Scientist: Which surface does the binder cover? The target is a heavy-metal-associated domain-containing protein from Neobacillus, and the binder an 89-residue minibinder.

Target: METRVLSIKNMANQQDADKVLKAIEHVWGYTQAEIDLSKGQAKYSYDEKMASSQDFEQAILDLGYEIRTQEELE

Starting binder: SRREALARLIEILRRVIEAIEAGDAEEARRLIEEMRRVIDENGFEPPAAELPDTALEWADAKEAGDPDALRLKHQVQNALRALERMHAQ

The two are predicted to dock like this:
Amino acid sequence: METRVLSIKNMANQQDADKVLKAIEHVWGYTQAEIDLSKGQAKYSYDEKMASSQDFEQAILDLGYEIRTQEELE
Amino acid sequence: SRREALARLIEILRRVIEAIEAGDAEEARRLIEEMRRVIDENGFEPPAAELPDTALEWADAKEAGDPDALRLKHQVQNALRALERMHAQ
Repeated sequence: METRVLSIKNMANQQDADKVLKAIEHVWGYTQAEIDLSKGQAKYSYDEKMASSQDFEQAILDLGYEIRTQEELE
Repeated sequence: SRREALARLIEILRRVIEAIEAGDAEEARRLIEEMRRVIDENGFEPPAAELPDTALEWADAKEAGDPDALRLKHQVQNALRALERMHAQ
């Protein structure tokens, strides 16, 4: 099981957070997620035998958000 | 067997994707119903059990010119990749 953090630009309110969480929950392999609106971040966990981080990134990009991955935040 | 059922589901899903992308809505709907039968007969659970509805939603959105079709396509493609990973295990 892998855990990743994404920074999501323009996720400014609970409506945005709900959309992001819903998109993450539809990715096959999803196990858990938390949204931190104050930091503009999504923390999610998944089964790496079923999914990759790119699957989650695409789901959020499809909503029209701009993201920065955990590696980019370093 | 579970493995054979998984292979059958993957095969049908590939054909569903081809039919939807070709604009063959009648063939797509026929294949989606076949997929539903395979899921029911083999006792697949969520999320796989929901896949026929997602595929139908994509087919309908594409036919209607609904911009949500791209998101639904990506969901179906994600499901195919996950099934292929499970089958390769």

Colleague: It covers the target's loop residues Trp28 and Lys49 to Ala51, and helical residues Asp55, Gln58 and Asp62, using its third and fourth helices. All structures and binding outcomes here are computed predictions, not measurements. Each round edits the best binder so far, the reference.

Scientist: The first edit is alanine 82 to tryptophan, where alanine rests against target Trp28. Is it likely to strengthen binding?

Colleague: Yes, greatly, and it becomes the reference. Trp82 reaches target Met50 as well as Trp28, probably burying more nonpolar surface, although binder Arg85 loses touch with target Lys49.

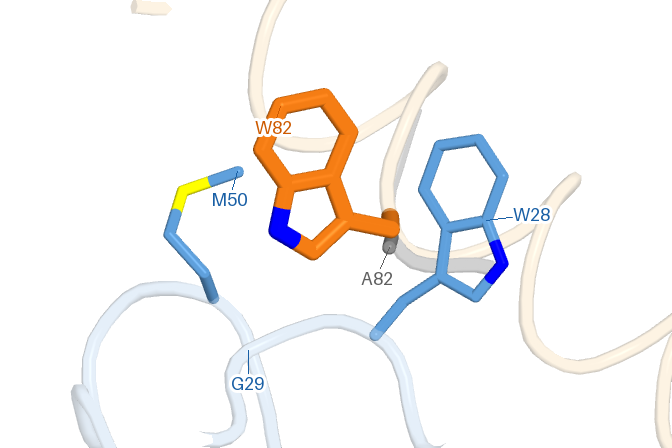
Alanine 82 to tryptophan near target Trp28 and Met50, with the old side chain gray, the new orange and target residues blue. Dashes in these pictures mark polar contacts in a single prediction; some don't hold up in repeat predictions, and the text doesn't count them.

Scientist: Binder Arg71 lies against target Asp62. Might arginine 71 to glutamine be expected to bind more poorly?

Colleague: Yes, poorer binding is expected. Glutamine only grazes target Asp62 and Leu63. Binder Arg85 gains a salt bridge to target Asp55, but that apparently cannot offset losing a positive charge beside Asp62.

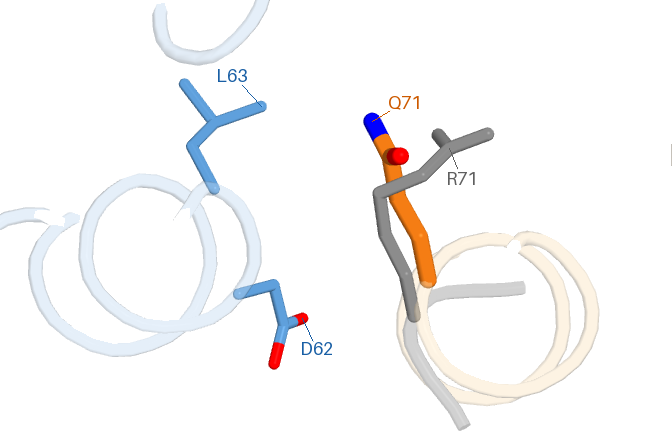
Arginine 71 to glutamine, with target Asp62 and Leu63.

Scientist: Now arginine 71 to glutamate with asparagine 78 to tryptophan. The arginine meets target Asp62; the asparagine touches target Trp28 and hydrogen-bonds to its backbone. Briefly, the prediction?

Colleague: Much impaired binding, with no reliable placement on the target. Charge repulsion and a lost hydrogen bond are both plausible, but the edits cannot be separated.

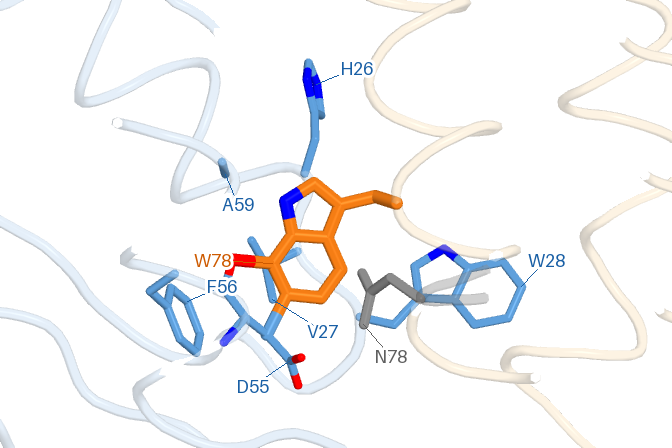
Asparagine 78 to tryptophan, with target residues including Trp28 and Asp55.

Scientist: Binder His74 touches target Gln58 and hydrogen-bonds to Asp62. Does histidine 74 to tyrosine enhance predicted binding?

Colleague: No, it reduces it sharply, leaving the arrangement uncertain. The longer tyrosine probably cannot reproduce histidine's hydrogen-bond geometry.

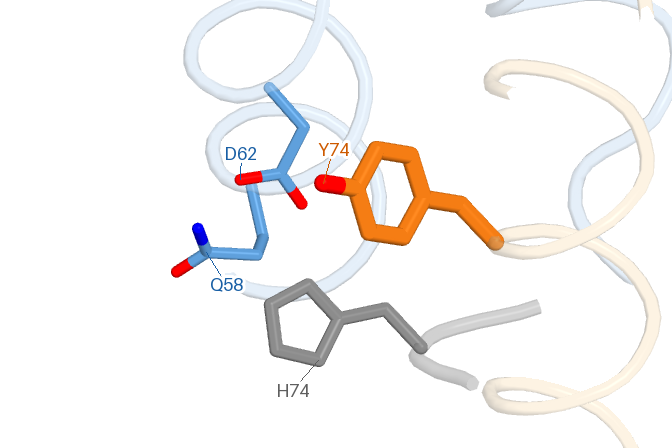
Histidine 74 to tyrosine, with target Gln58 and Asp62.

Scientist: Binder Ala79 sits against target Trp28. Characterise the predicted outcome of alanine 79 to phenylalanine.

Colleague: Severely impaired binding, and no trustworthy complex emerges. A large ring may crowd the space Trp28 occupies.

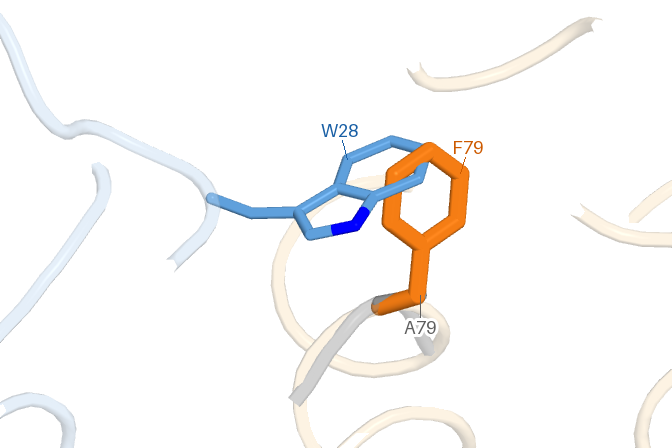
Alanine 79 to phenylalanine, overlaid on the earlier design's pose, with target Trp28.

Scientist: Binder Met86 contacts target Met50. Is methionine 86 to isoleucine likely to strengthen binding?

Colleague: No, it probably weakens it greatly, and the binder finds no convincing position. Both are hydrophobic, but branched isoleucine may lack methionine's flexible reach.

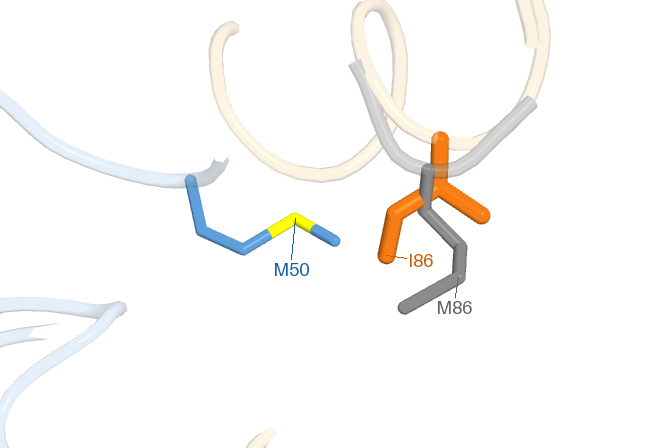
Methionine 86 to isoleucine, with target Met50.

Scientist: Asparagine 78 to glycine changes the residue bonded to target Trp28's backbone. Might it bind more poorly?

Colleague: Yes, much poorer binding is expected, without a dependable pose. Glycine has no side chain to make that bond and may also loosen the helix.

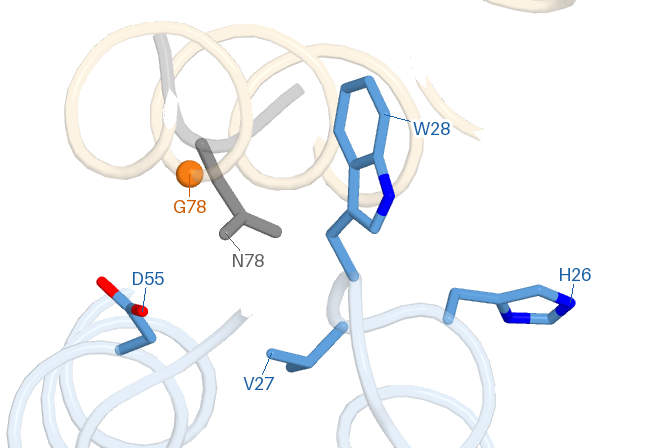
Asparagine 78 to glycine, with target His26, Val27, Trp28 and Asp55.

Scientist: Binder Arg85 leans on target Met50 and hydrogen-bonds to its backbone. Briefly, arginine 85 to tyrosine and predicted binding?

Colleague: It impairs it heavily, leaving the docking unresolved. A rigid ring probably cannot replace arginine's flexible chain and hydrogen-bonding tip.

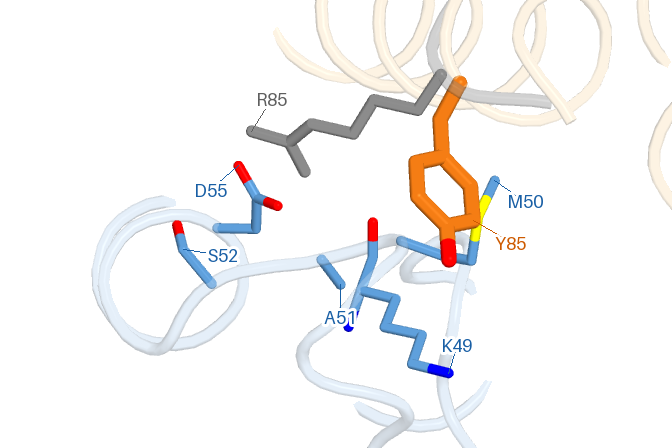
Arginine 85 to tyrosine, overlaid on the earlier design's pose, with target Lys49 to Ser52 and Asp55.

Scientist: Consider asparagine 78 to glutamine, again at the contact with target Trp28 and its backbone. Does it enhance predicted binding?

Colleague: Yes, and it is the new reference. Glutamine keeps both interactions and also touches and hydrogen-bonds to target Asp55. Its extra carbon seems to let the amide bridge loop and helix.

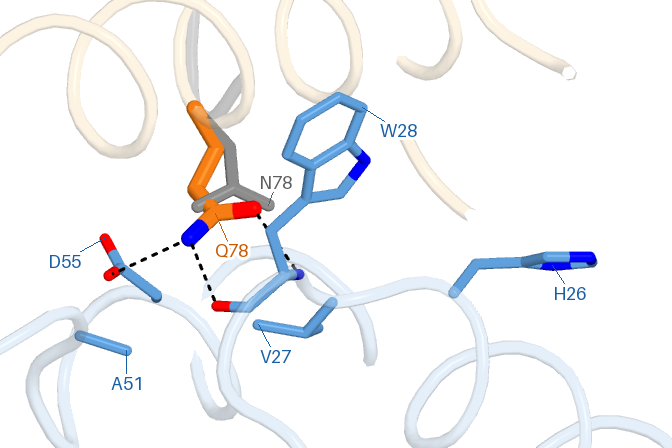
Asparagine 78 to glutamine, with target residues including Trp28 and Asp55.

Scientist: Binder Glu33, in the second helix, has no lasting target contact. Characterise the predicted outcome of glutamate 33 to alanine.

Colleague: Essentially unchanged binding, so the reference stays. Alanine makes no lasting contact either, as fits a position outside the interface.

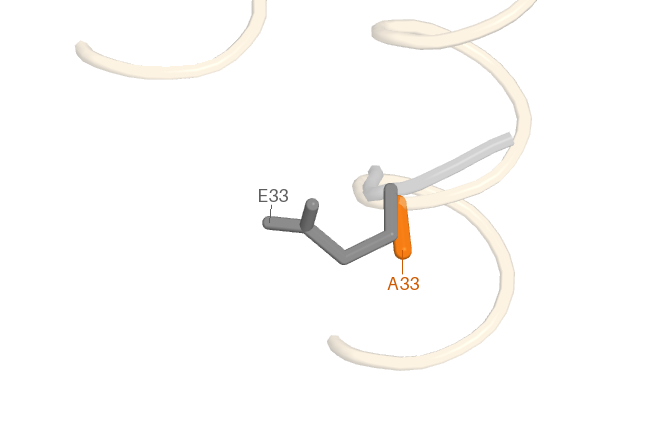
Glutamate 33 to alanine, with no target residue near enough to draw.

Scientist: Next, alanine 49 to arginine with tryptophan 82 to alanine. Binder Ala49, in the third helix, has no stable target contact; Trp82 touches target Trp28 and Met50. Is the pair likely to strengthen binding?

Colleague: Yes, likely, and both edits carry forward. Ala82 retains both partners, while Arg49 makes no stable contact. Binder Gln78 now touches target Val27, and binder Arg85 and Gln89 reach target Lys49. The binder may seat differently, but neither edit can be credited alone. Tryptophan's earlier advantage seems to depend on its surroundings.

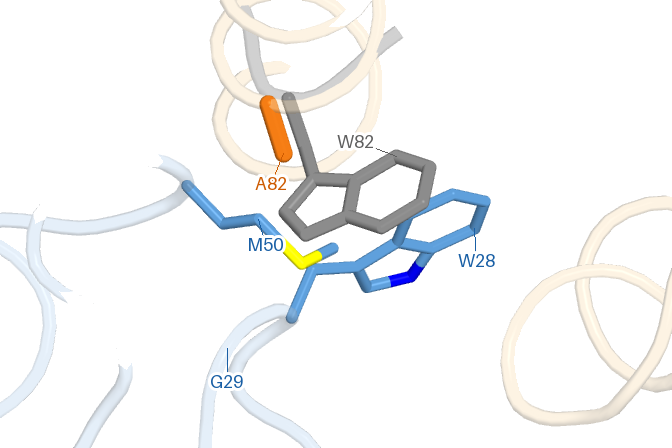
Tryptophan 82 to alanine, with target Trp28, Gly29 and Met50.

Scientist: Binder Glu50 just brushes target His26. Might glutamate 50 to aspartate be expected to bind more poorly?

Colleague: No; binding should be similar, and the reference stands. The shorter aspartate loses that faint contact, which presumably contributes little.

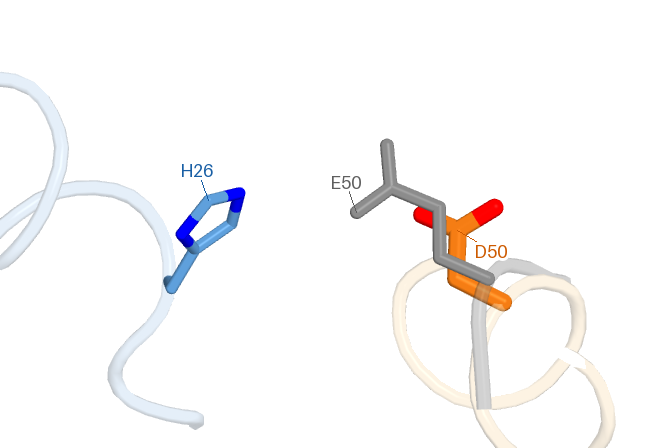
Glutamate 50 to aspartate, with target His26.

Scientist: Binder Gln78 touches target Val27 and hydrogen-bonds to Asp55 and the Trp28 backbone. Briefly, glutamine 78 to alanine and predicted binding?

Colleague: It impairs it badly. Alanine scarcely reaches Asp55 and loses the hydrogen bonds. Since alanine suits helices, the missing amide and its packing are the likelier cause.

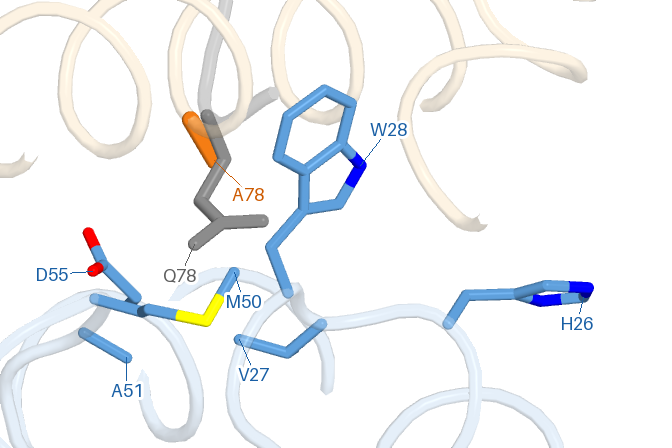
Glutamine 78 to alanine, with target residues including Val27, Trp28 and Asp55.

Scientist: Binder Ala82 nestles against target Trp28 and Met50. Does alanine 82 to glycine enhance predicted binding?

Colleague: No, it reduces it greatly. Only a faint Met50 contact remains. This position apparently needs at least a methyl group, for packing and perhaps helix stability.

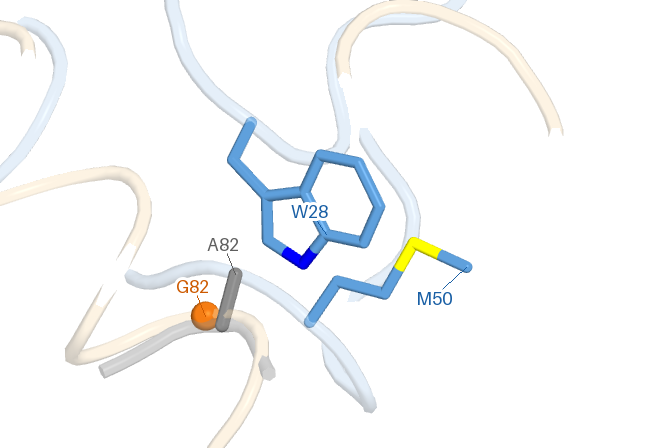
Alanine 82 to glycine, with target Trp28 and Met50.

Scientist: Characterise the predicted outcome of glutamine 78 to valine, where glutamine links target Val27, Trp28 and Asp55.

Colleague: Strongly impaired binding, with no credible pose. Valine's side chain cannot hydrogen-bond, which suggests nonpolar bulk is no substitute for an amide here.

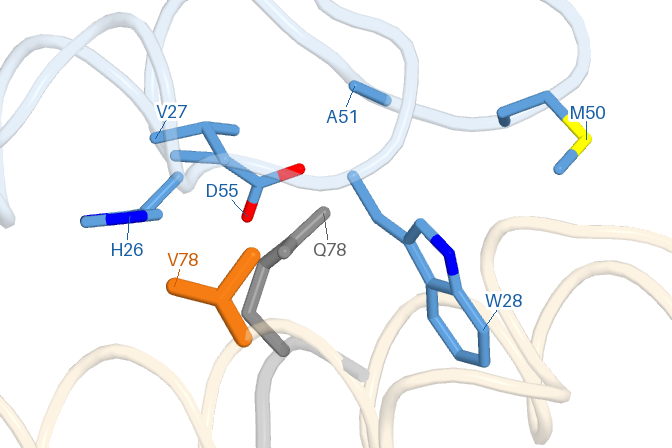
Glutamine 78 to valine, with target residues including Val27, Trp28 and Asp55.

Scientist: Is alanine 79 to tyrosine, at alanine's contact with target Trp28, likely to strengthen binding?

Colleague: No, it probably weakens it. Tyrosine still touches Trp28, so the contacts don't explain the loss, though crowding would fit both rings tried here. Phenylalanine's larger drop comes against a different reference.

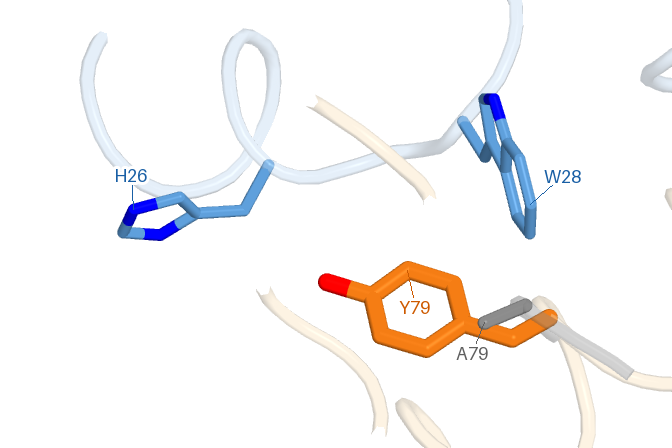
Alanine 79 to tyrosine, with target His26 and Trp28.

Scientist: Binder Gln75 lightly touches target His26. Might glutamine 75 to asparagine be expected to bind more poorly?

Colleague: Yes, poorer binding is expected. Asparagine has no lasting target contact. So faint a loss explains little; asparagine's weaker preference for helices may contribute.

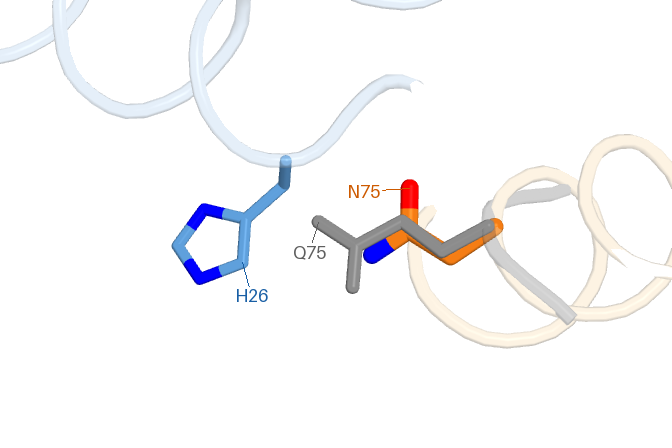
Glutamine 75 to asparagine, with target His26.

Scientist: Which design is best overall?

Colleague: The reference from round 11, predicted to bind far better than the start, with a confidently modelled interface. It differs only by alanine 49 to arginine and asparagine 78 to glutamine.

Final binder: SRREALARLIEILRRVIEAIEAGDAEEARRLIEEMRRVIDENGFEPPARELPDTALEWADAKEAGDPDALRLKHQVQQALRALERMHAQ

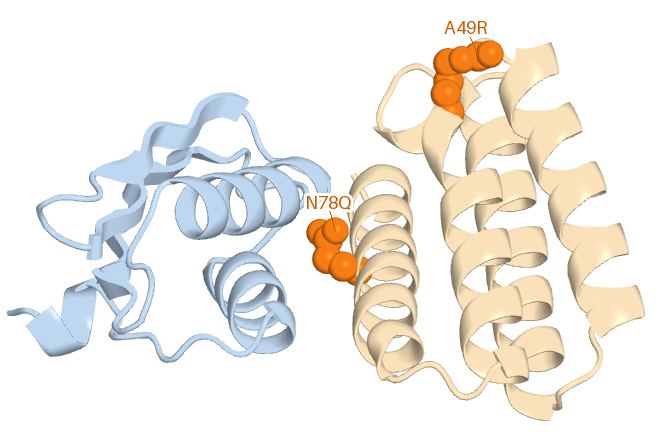
The final complex, target pale blue and binder pale orange, with side chains that differ from the start as orange spheres.

Scientist: What does this target want from a binder?

Colleague: The predictions favor a nonpolar cradle for target Trp28, made by binder Pro47, Ala48, Leu51, Ala79, Ala82 and Leu83, with binder Met86 against target Met50. Position 79 does best small, while 82 takes alanine or tryptophan depending on context. At binder 78 they favor an amide, preferably glutamine, linking the target's Trp28 backbone to Asp55.

They also favor binder Arg71 and His74 beside target Asp62, binder Arg85 bonding to the target's Met50 and Ala51 backbone, and glutamine at binder 75. Binder Arg81 forms a salt bridge with target Asp55, though no edit tests it.

They disfavor losing the positive charge at binder 71, rings at 79, tyrosine at 74 or 85, glycine at 82, isoleucine at 86, and giving up the amide at 78.